# Tuning a minibinder against a BppU N-terminal domain-containing protein

The target is a BppU N-terminal domain-containing protein from a marine sediment metagenome, and the sequence here may be just one domain of it. The binding site centres on the strands and loops near its N-terminus.

Target sequence: MANSMQMTVNDTAPSAQATLKAGKPKAAVDIQSATIKFHMTDAAEKLKVNAVANNDQVGDGSDGTKGDVSYDWDPADTDTEGKYKAHWEVTYSDGTIQTFPTPGNNTIIFHGELA

Starting minibinder, 94 residues: SLNDVRIEIVQEPSISDPRVAALAERFVRRAVRRMRRQFRGSSGVRIRILLVEAELDPDEGTVNVTIDYYRIDAGGRPRRLARETMEFDIDDAD

Co-folded model of the target and the binder:
Amino acid sequence: MANSMQMTVNDTAPSAQATLKAGKPKAAVDIQSATIKFHMTDAAEKLKVNAVANNDQVGDGSDGTKGDVSYDWDPADTDTEGKYKAHWEVTYSDGTIQTFPTPGNNTIIFHGELA
Amino acid sequence: SLNDVRIEIVQEPSISDPRVAALAERFVRRAVRRMRRQFRGSSGVRIRILLVEAELDPDEGTVNVTIDYYRIDAGGRPRRLARETMEFDIDDAD
């Protein structure tokens, strides 16, 4: 459901990633042909990243990629230590917009040194 | 040089529950694909993906899988790139 990631500040690998899920019971969402955006806010709730992200689903996702998304970091995205909240925004081909996760958020931490 | 990245997978825990094992394998496979994509065309990149933990919470029906990502330098020394935890529902296992 909600993911967490810790990275060294100023690194750009690995990319952020998720498999988007919704419904009852939770299931991967078919995002075929949808546009994906990645949003990340700092501890003051100030927007740090608002960018187009990758739709990693292949076709209808029957190969196991259904709902898969990723975001390739720009160096400016990871340049400041701190704890961040992240969400994905999907715009479906019919124009419907949905945010993931809902409720909650993904957590991303950039720190200068952790082993 | 279609794919120069070399990826080593190391599993620390023994996993007896086959559903937990399947979810951990799924996460590792995605991690491998992500590293190959991010380092596509790069020469001499060595990556270690370490499965650190896969733990079932039977009360919530969830599995938390933790992976460490390392880049291995020319001398064989690891530098950790990230630690990532992904939560799965146990019923996601196929």

At the start, the binder's strand 4 pairs with the backbone of target S4 and Q6, while its helix 1 lies along the target's stretch from T12 to T19. Below, target residues are always marked as such, and all others belong to the binder. All structures and changes in binding are computed predictions, with no measurement to confirm them.

## Mutant 1: Y69D/R80N

Is Y69D/R80N likely to make the binder stickier toward the target?

Result: No, predicted binding is about the same, and the starting design remains the running best.

On strand 3, Y69 rests against target P14, which the shorter aspartate hardly reaches. Position 80, on strand 4, only grazes target T8 as either arginine or asparagine. R34 and E84 also lose their hydrogen bonds to target Q17, with no evident net cost.

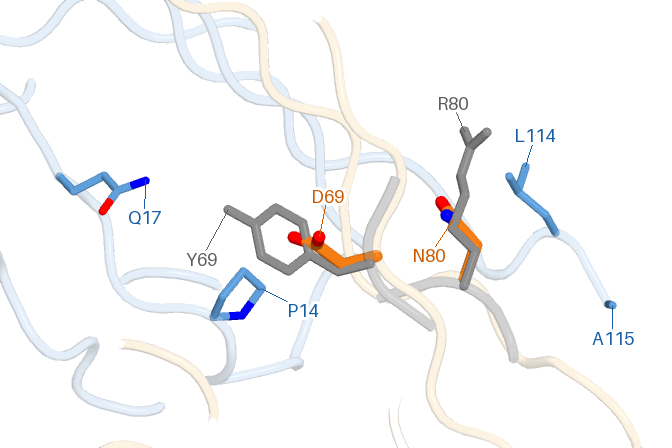
R80N and Y69D near target P14 and Q17, with old side chains in gray, new ones in orange and target residues in blue. Throughout, dashed lines are the polar contacts of just the one model drawn; the text counts only contacts that most of the models share.

## Mutant 2: F27Y/Q38Y

Does F27Y/Q38Y lose or gain predicted affinity relative to the running best?

Result: It loses predicted affinity and is set aside.

In helix 1, Q38 fits against target A13, P14 and S15 and hydrogen-bonds to target T12 and S15. Tyrosine keeps only the target T12 and A13 contacts, suggesting that a slim amide suits this loop better than a bulky ring. However, Y27 also gives up a light touch on target Q17, so the blame may be shared.

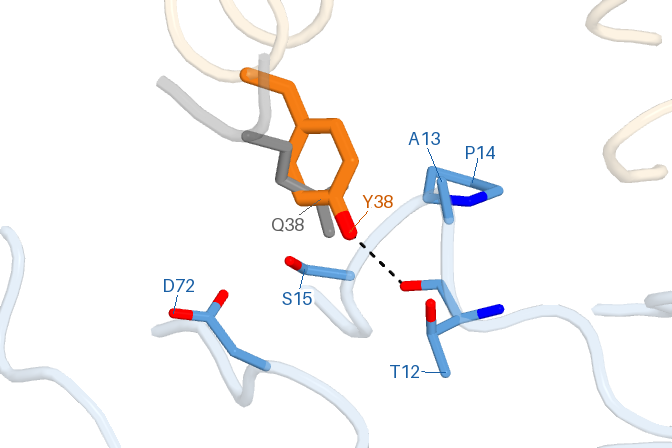
Q38Y beside target T12, A13, P14 and S15.

## Mutant 3: R79L/E87T

Is R79L/E87T worth pursuing for binding?

Result: No, it is predicted to bind worse.

Both substitutions remove a charge from strand 4. Leucine cannot replace the salt bridge from R79 to target D11. Threonine still touches target M1 but lacks the hydrogen bond that E87 makes to its backbone. Either loss could matter.

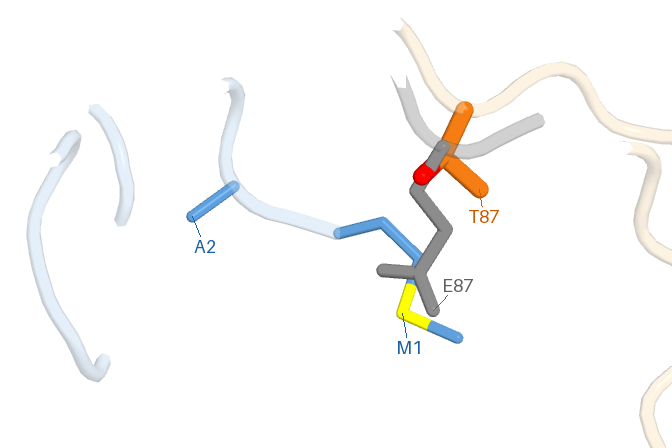
E87T beside target M1 and A2.

## Mutant 4: R34S/Q38A

Is R34S/Q38A predicted to improve on the running best?

Result: No, the two are roughly equal, so the pair is not kept.

Both helix side chains shrink. S34 hydrogen-bonds to target S15 but loses the arginine's reach to target Q17, and A38 trades the glutamine's loop contacts for a brush with target A13. New packing of M35 against target A13 and R37 against target D72 may compensate.

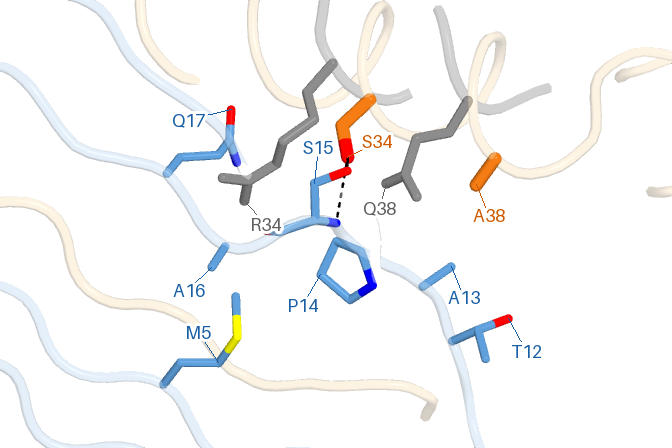
R34S and Q38A along the target's stretch from T12 to Q17.

## Mutant 5: F39M/E84D

Which word fits the predicted binding of F39M/E84D: stronger or weaker?

Result: Weaker, in the prediction, so the running best stands.

From strand 4, E84 lies against target M5 and hydrogen-bonds to target Q17. Aspartate, one carbon shorter, loses that bond and most of the packing. In helix 1, methionine covers target A13 less well than the F39 ring, so either substitution could be responsible.

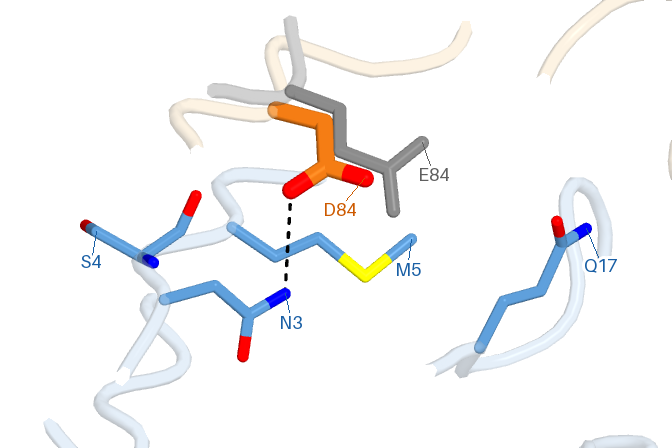
E84D near target N3, S4, M5 and Q17.

## Mutant 6: R34E/E87L

How would R34E/E87L change the binder's engagement with the target?

Result: Modelled engagement is essentially unchanged, and neither substitution is kept.

E34 loses the arginine's contacts with target S15 and Q17 and sits near the like charge of target D56. L87 keeps the packing on target M1 without the hydrogen bond. A new salt bridge from R33 to target D68 may offset these drawbacks.

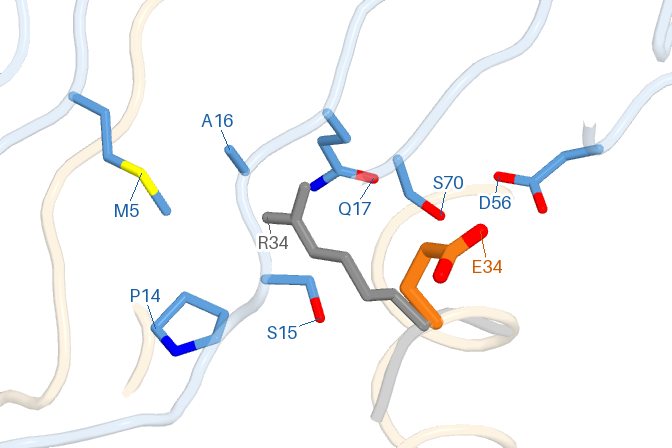
R34E near target S15, Q17 and D56.

## Mutant 7: A31S

Is A31S likely to make the binder stickier toward the target?

Result: Yes, it is predicted to be stickier and becomes the running best.

A31, in helix 1, has no lasting contact with the target, whereas serine just reaches target Q17. A small hydroxyl plausibly suits the neighbouring amide, although so faint a contact does not fully explain the gain.

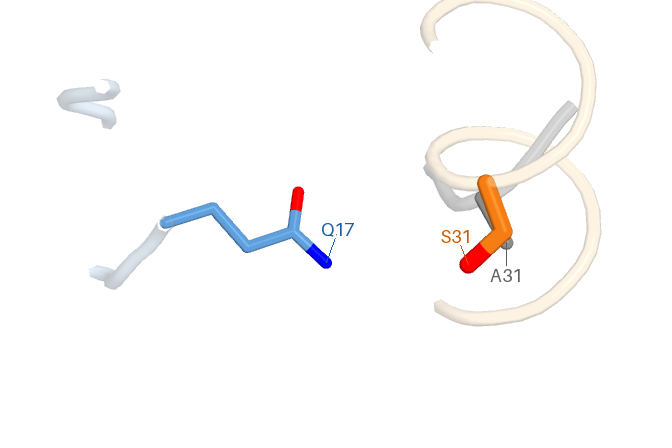
A31S beside target Q17.

## Mutant 8: E84N

Relative to the running best, is E84N expected to lose or gain affinity?

Result: It loses a great deal of predicted affinity and is dropped.

The shorter, neutral asparagine stays against target M5 but no longer touches or hydrogen-bonds to target Q17. R30 also loses its hold on target Q17 and A18, which suggests that the glutamate helps organize the helix's contacts too.

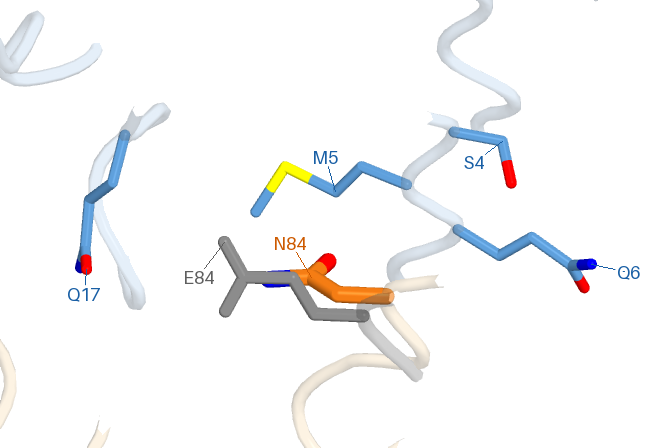
E84N near target S4, M5, Q6 and Q17.

## Mutant 9: S31N/E84L

Is S31N/E84L worth pursuing for binding?

Result: No, its computed binding is worse, so S31 and E84 stay.

Leucine preserves the packing on target M5 but has no polar group for target Q17. N31 now hydrogen-bonds to that glutamine, apparently without making up the difference, and R30 again lets go of target Q17 and A18.

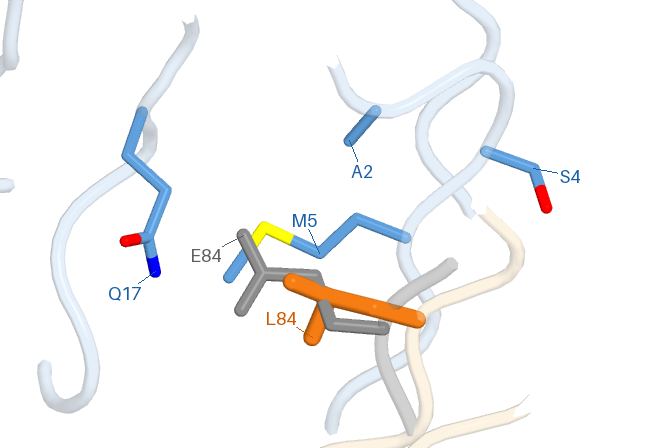
E84L near target M5 and Q17.

## Mutant 10: Y69T/R80F

Is Y69T/R80F predicted to be an improvement on the running best?

Result: Yes, it is a predicted improvement, and both substitutions join A31S in the running best.

Where R80 only skims target T8, F80 settles against target H111, a reasonable partner for an aromatic ring. T69 gives up the tyrosine's contact with target P14, while S31 gains a hydrogen bond to target Q17. The ring contact is an appealing explanation, but neither substitution is tested alone.

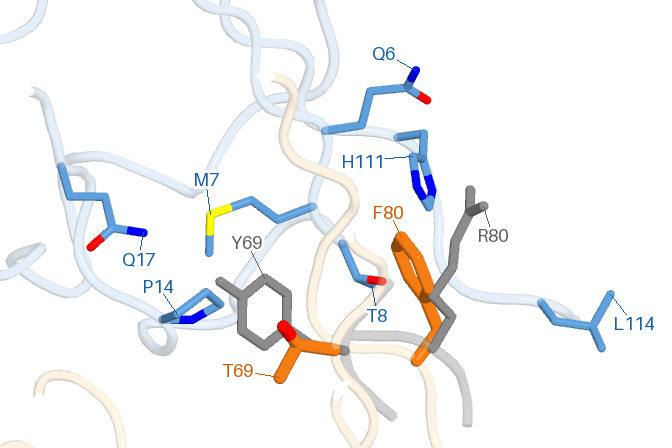
R80F and Y69T with target T8, P14, Q17 and H111.

## Mutant 11: E84N

With T69 and F80 in place, is the predicted binding of E84N stronger or weaker?

Result: Much weaker, as computed, so E84 is retained.

Asparagine makes only glancing contact with target M5 and Q17, losing the glutamate's packing and hydrogen bond. R30 once more slips away from target Q17 and A18, and new helix bonds to the backbone of target G64 do not appear to compensate.

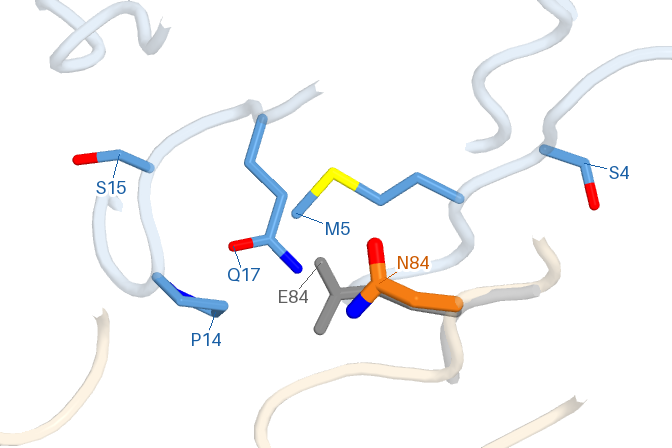
E84N with target S4, M5 and Q17.

## Mutant 12: F80Y/E84Q

How would F80Y/E84Q alter engagement with the target?

Result: It greatly weakens modelled engagement and is discarded.

Q84 keeps the glutamate's contacts with target M5 and Q17 but lacks its charge. Y80 leaves target H111 to hydrogen-bond with the backbone of target Q6, and R30 loses contacts with target Q17 and A18. Charge at position 84 may therefore matter as well as length, though F80Y could also contribute.

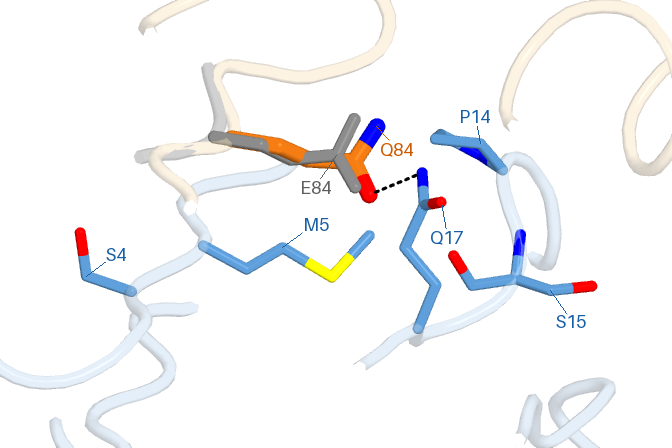
E84Q beside target M5 and Q17.

## Mutant 13: S43P/T85V

Is S43P/T85V likely to make the binder stickier?

Result: No, predicted binding hardly moves, and the running best stays.

Position 43 lies in a loop and makes no stable target contact in either form. V85 pairs with target S4 just as T85 does. That hydrogen bond runs between backbones, which probably explains why another strand-friendly, branched side chain serves.

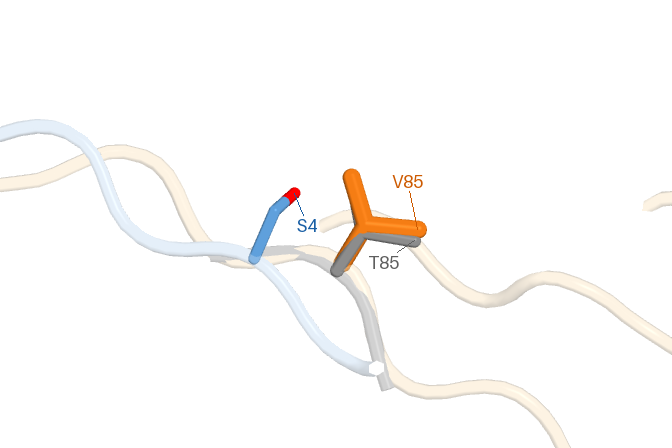
T85V beside target S4.

## Mutant 14: R30K/F80M

Does R30K/F80M gain or lose predicted affinity against the running best?

Result: Neither a gain nor a loss is predicted, so it is not carried forward.

From helix 1, R30 hydrogen-bonds to target A18, T19 and V69 and forms a salt bridge with target D68. Lysine swaps those hydrogen bonds for one to target G64 but keeps the salt bridge, which may be why it is tolerated. M80 loses the packing on target H111, so that contact seems dispensable here.

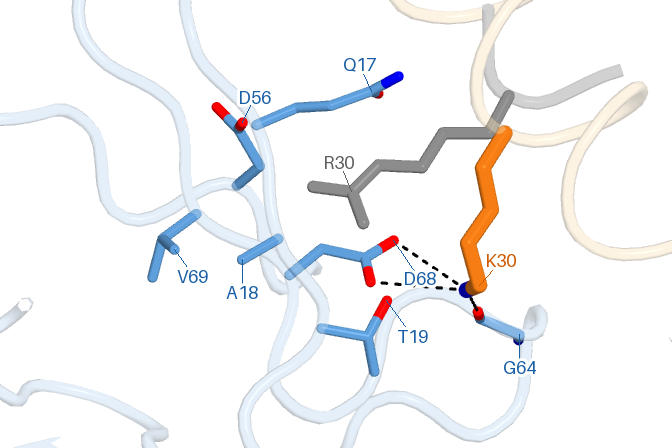
R30K among target A18, T19, G64, D68 and V69.

## Mutant 15: R34S/Q38A

On the present running best, is R34S/Q38A worth pursuing for binding?

Result: No, it is predicted to bind far worse.

S34 keeps a hydrogen bond to the backbone of target S15, but both positions lose their packing on target P14 and S15. S31 and E84 also lose their bonds to target Q17, which may add to the cost. The same pair is neutral in the starting design, so tolerance depends on the rest of the sequence.

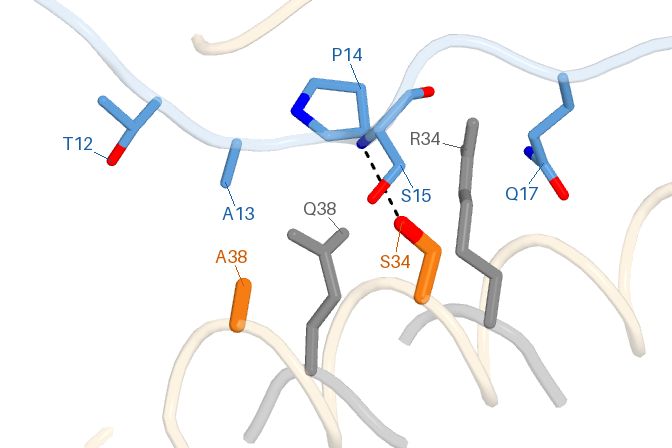
R34S and Q38A beside target A13, P14, S15 and Q17.

## Mutant 16: R30I/M86L

Is R30I/M86L predicted to improve on the running best?

Result: No, the prediction is a large step backward.

Short, nonpolar isoleucine forfeits all the arginine's hydrogen bonds and, unlike lysine, the salt bridge to target D68. On strand 4, L86 touches target A2 instead of target N3, Q17 and A18. S31 and E84 lose their bonds to target Q17 as well. The polar network seems to unravel, and both substitutions may play a part.

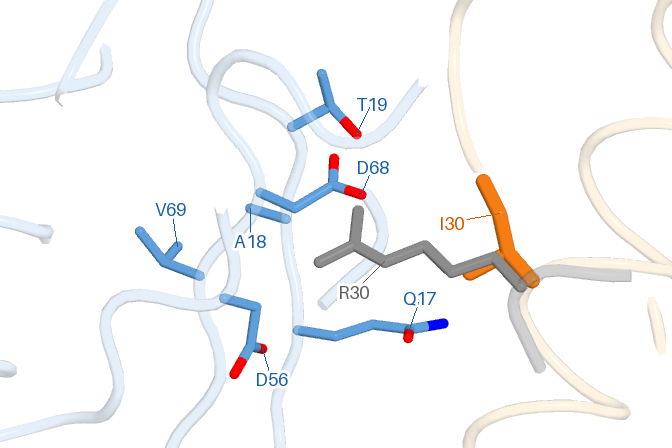
R30I near target Q17, A18, T19 and D68.

## Mutant 17: R34L/M35L

How would R34L/M35L change the binder's engagement with the target?

Result: It strengthens predicted engagement and becomes the running best.

In helix 1, L34 gives up the arginine's contacts with target P14 and S15 and nestles against target Q17 and S70. L35 covers target P14 as methionine does. Nearby, F27 closes on target Q17 and R37 gains a salt bridge to target D56. The helix-favoring leucines may seat the helix better, though their separate effects are unknown.

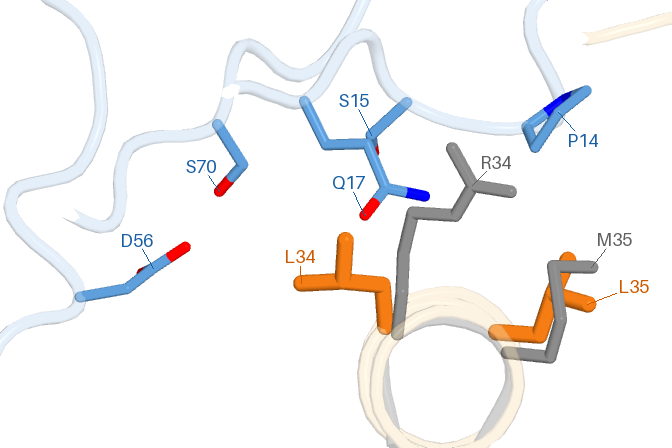
R34L and M35L with target P14, Q17, D56 and S70.

## Mutant 18: L81Y/A82Y

Is L81Y/A82Y likely to make the binder stickier toward the target?

Result: No, it is expected to be far less sticky and is not kept.

On strand 4, Y81 turns the leucine's light touches into packing on target A13 and P14. Y82 adds target M7 to the alanine's contact with target P14. Yet F27, L34 and L35 lose their packing on target Q17, S70 and P14, respectively. The two large rings probably crowd the helix out of position.

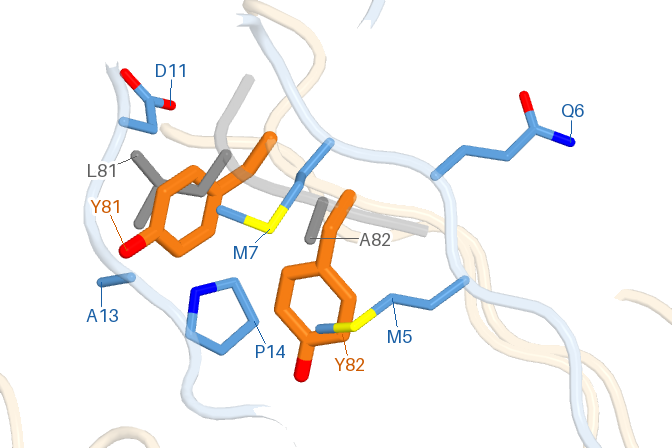
L81Y and A82Y near target M7, A13 and P14.

## The final design: A31S/R34L/M35L/Y69T/R80F

The overall best is mutant 17, which is predicted to bind far better than the starting design and has a confidently modelled interface.

Final sequence: SLNDVRIEIVQEPSISDPRVAALAERFVRRSVRLLRRQFRGSSGVRIRILLVEAELDPDEGTVNVTIDTYRIDAGGRPRFLARETMEFDIDDAD

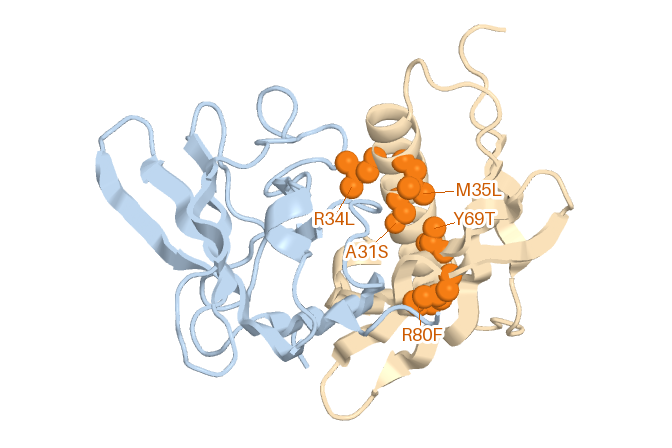
The final complex, with the target in pale blue, the binder in pale orange and the side chains that differ from the start as orange spheres.

## What this target wants from a binder

The predictions favor a helix and a strand that meet around target Q17. The clearest preference is for glutamate at binder position 84, long and charged, reaching target M5 and Q17. Every mutant that replaces it fares worse, although only asparagine is tested alone.

On helix 1, they favor a long, positive side chain at 30 for target D68, a small, polar serine at 31 for target Q17, and leucines together at 34 and 35. R37 pairs with target D56 and D72, while Q38 and F39 cover the loop around target A13.

On strand 4, positions 83 and 85 supply backbone pairing. The best design also keeps R79 opposite target D11 and E87 at target M1. F80 against target H111 is favored in company with T69, but appears replaceable.

The predictions argue against stripping charge from 30, 84 or the 79/87 pair, shrinking 34 and 38 together in the improved binder, and placing paired tyrosines at 27/38 or 81/82. Most of these warnings come from double mutants, so they apply most firmly to the combinations tried.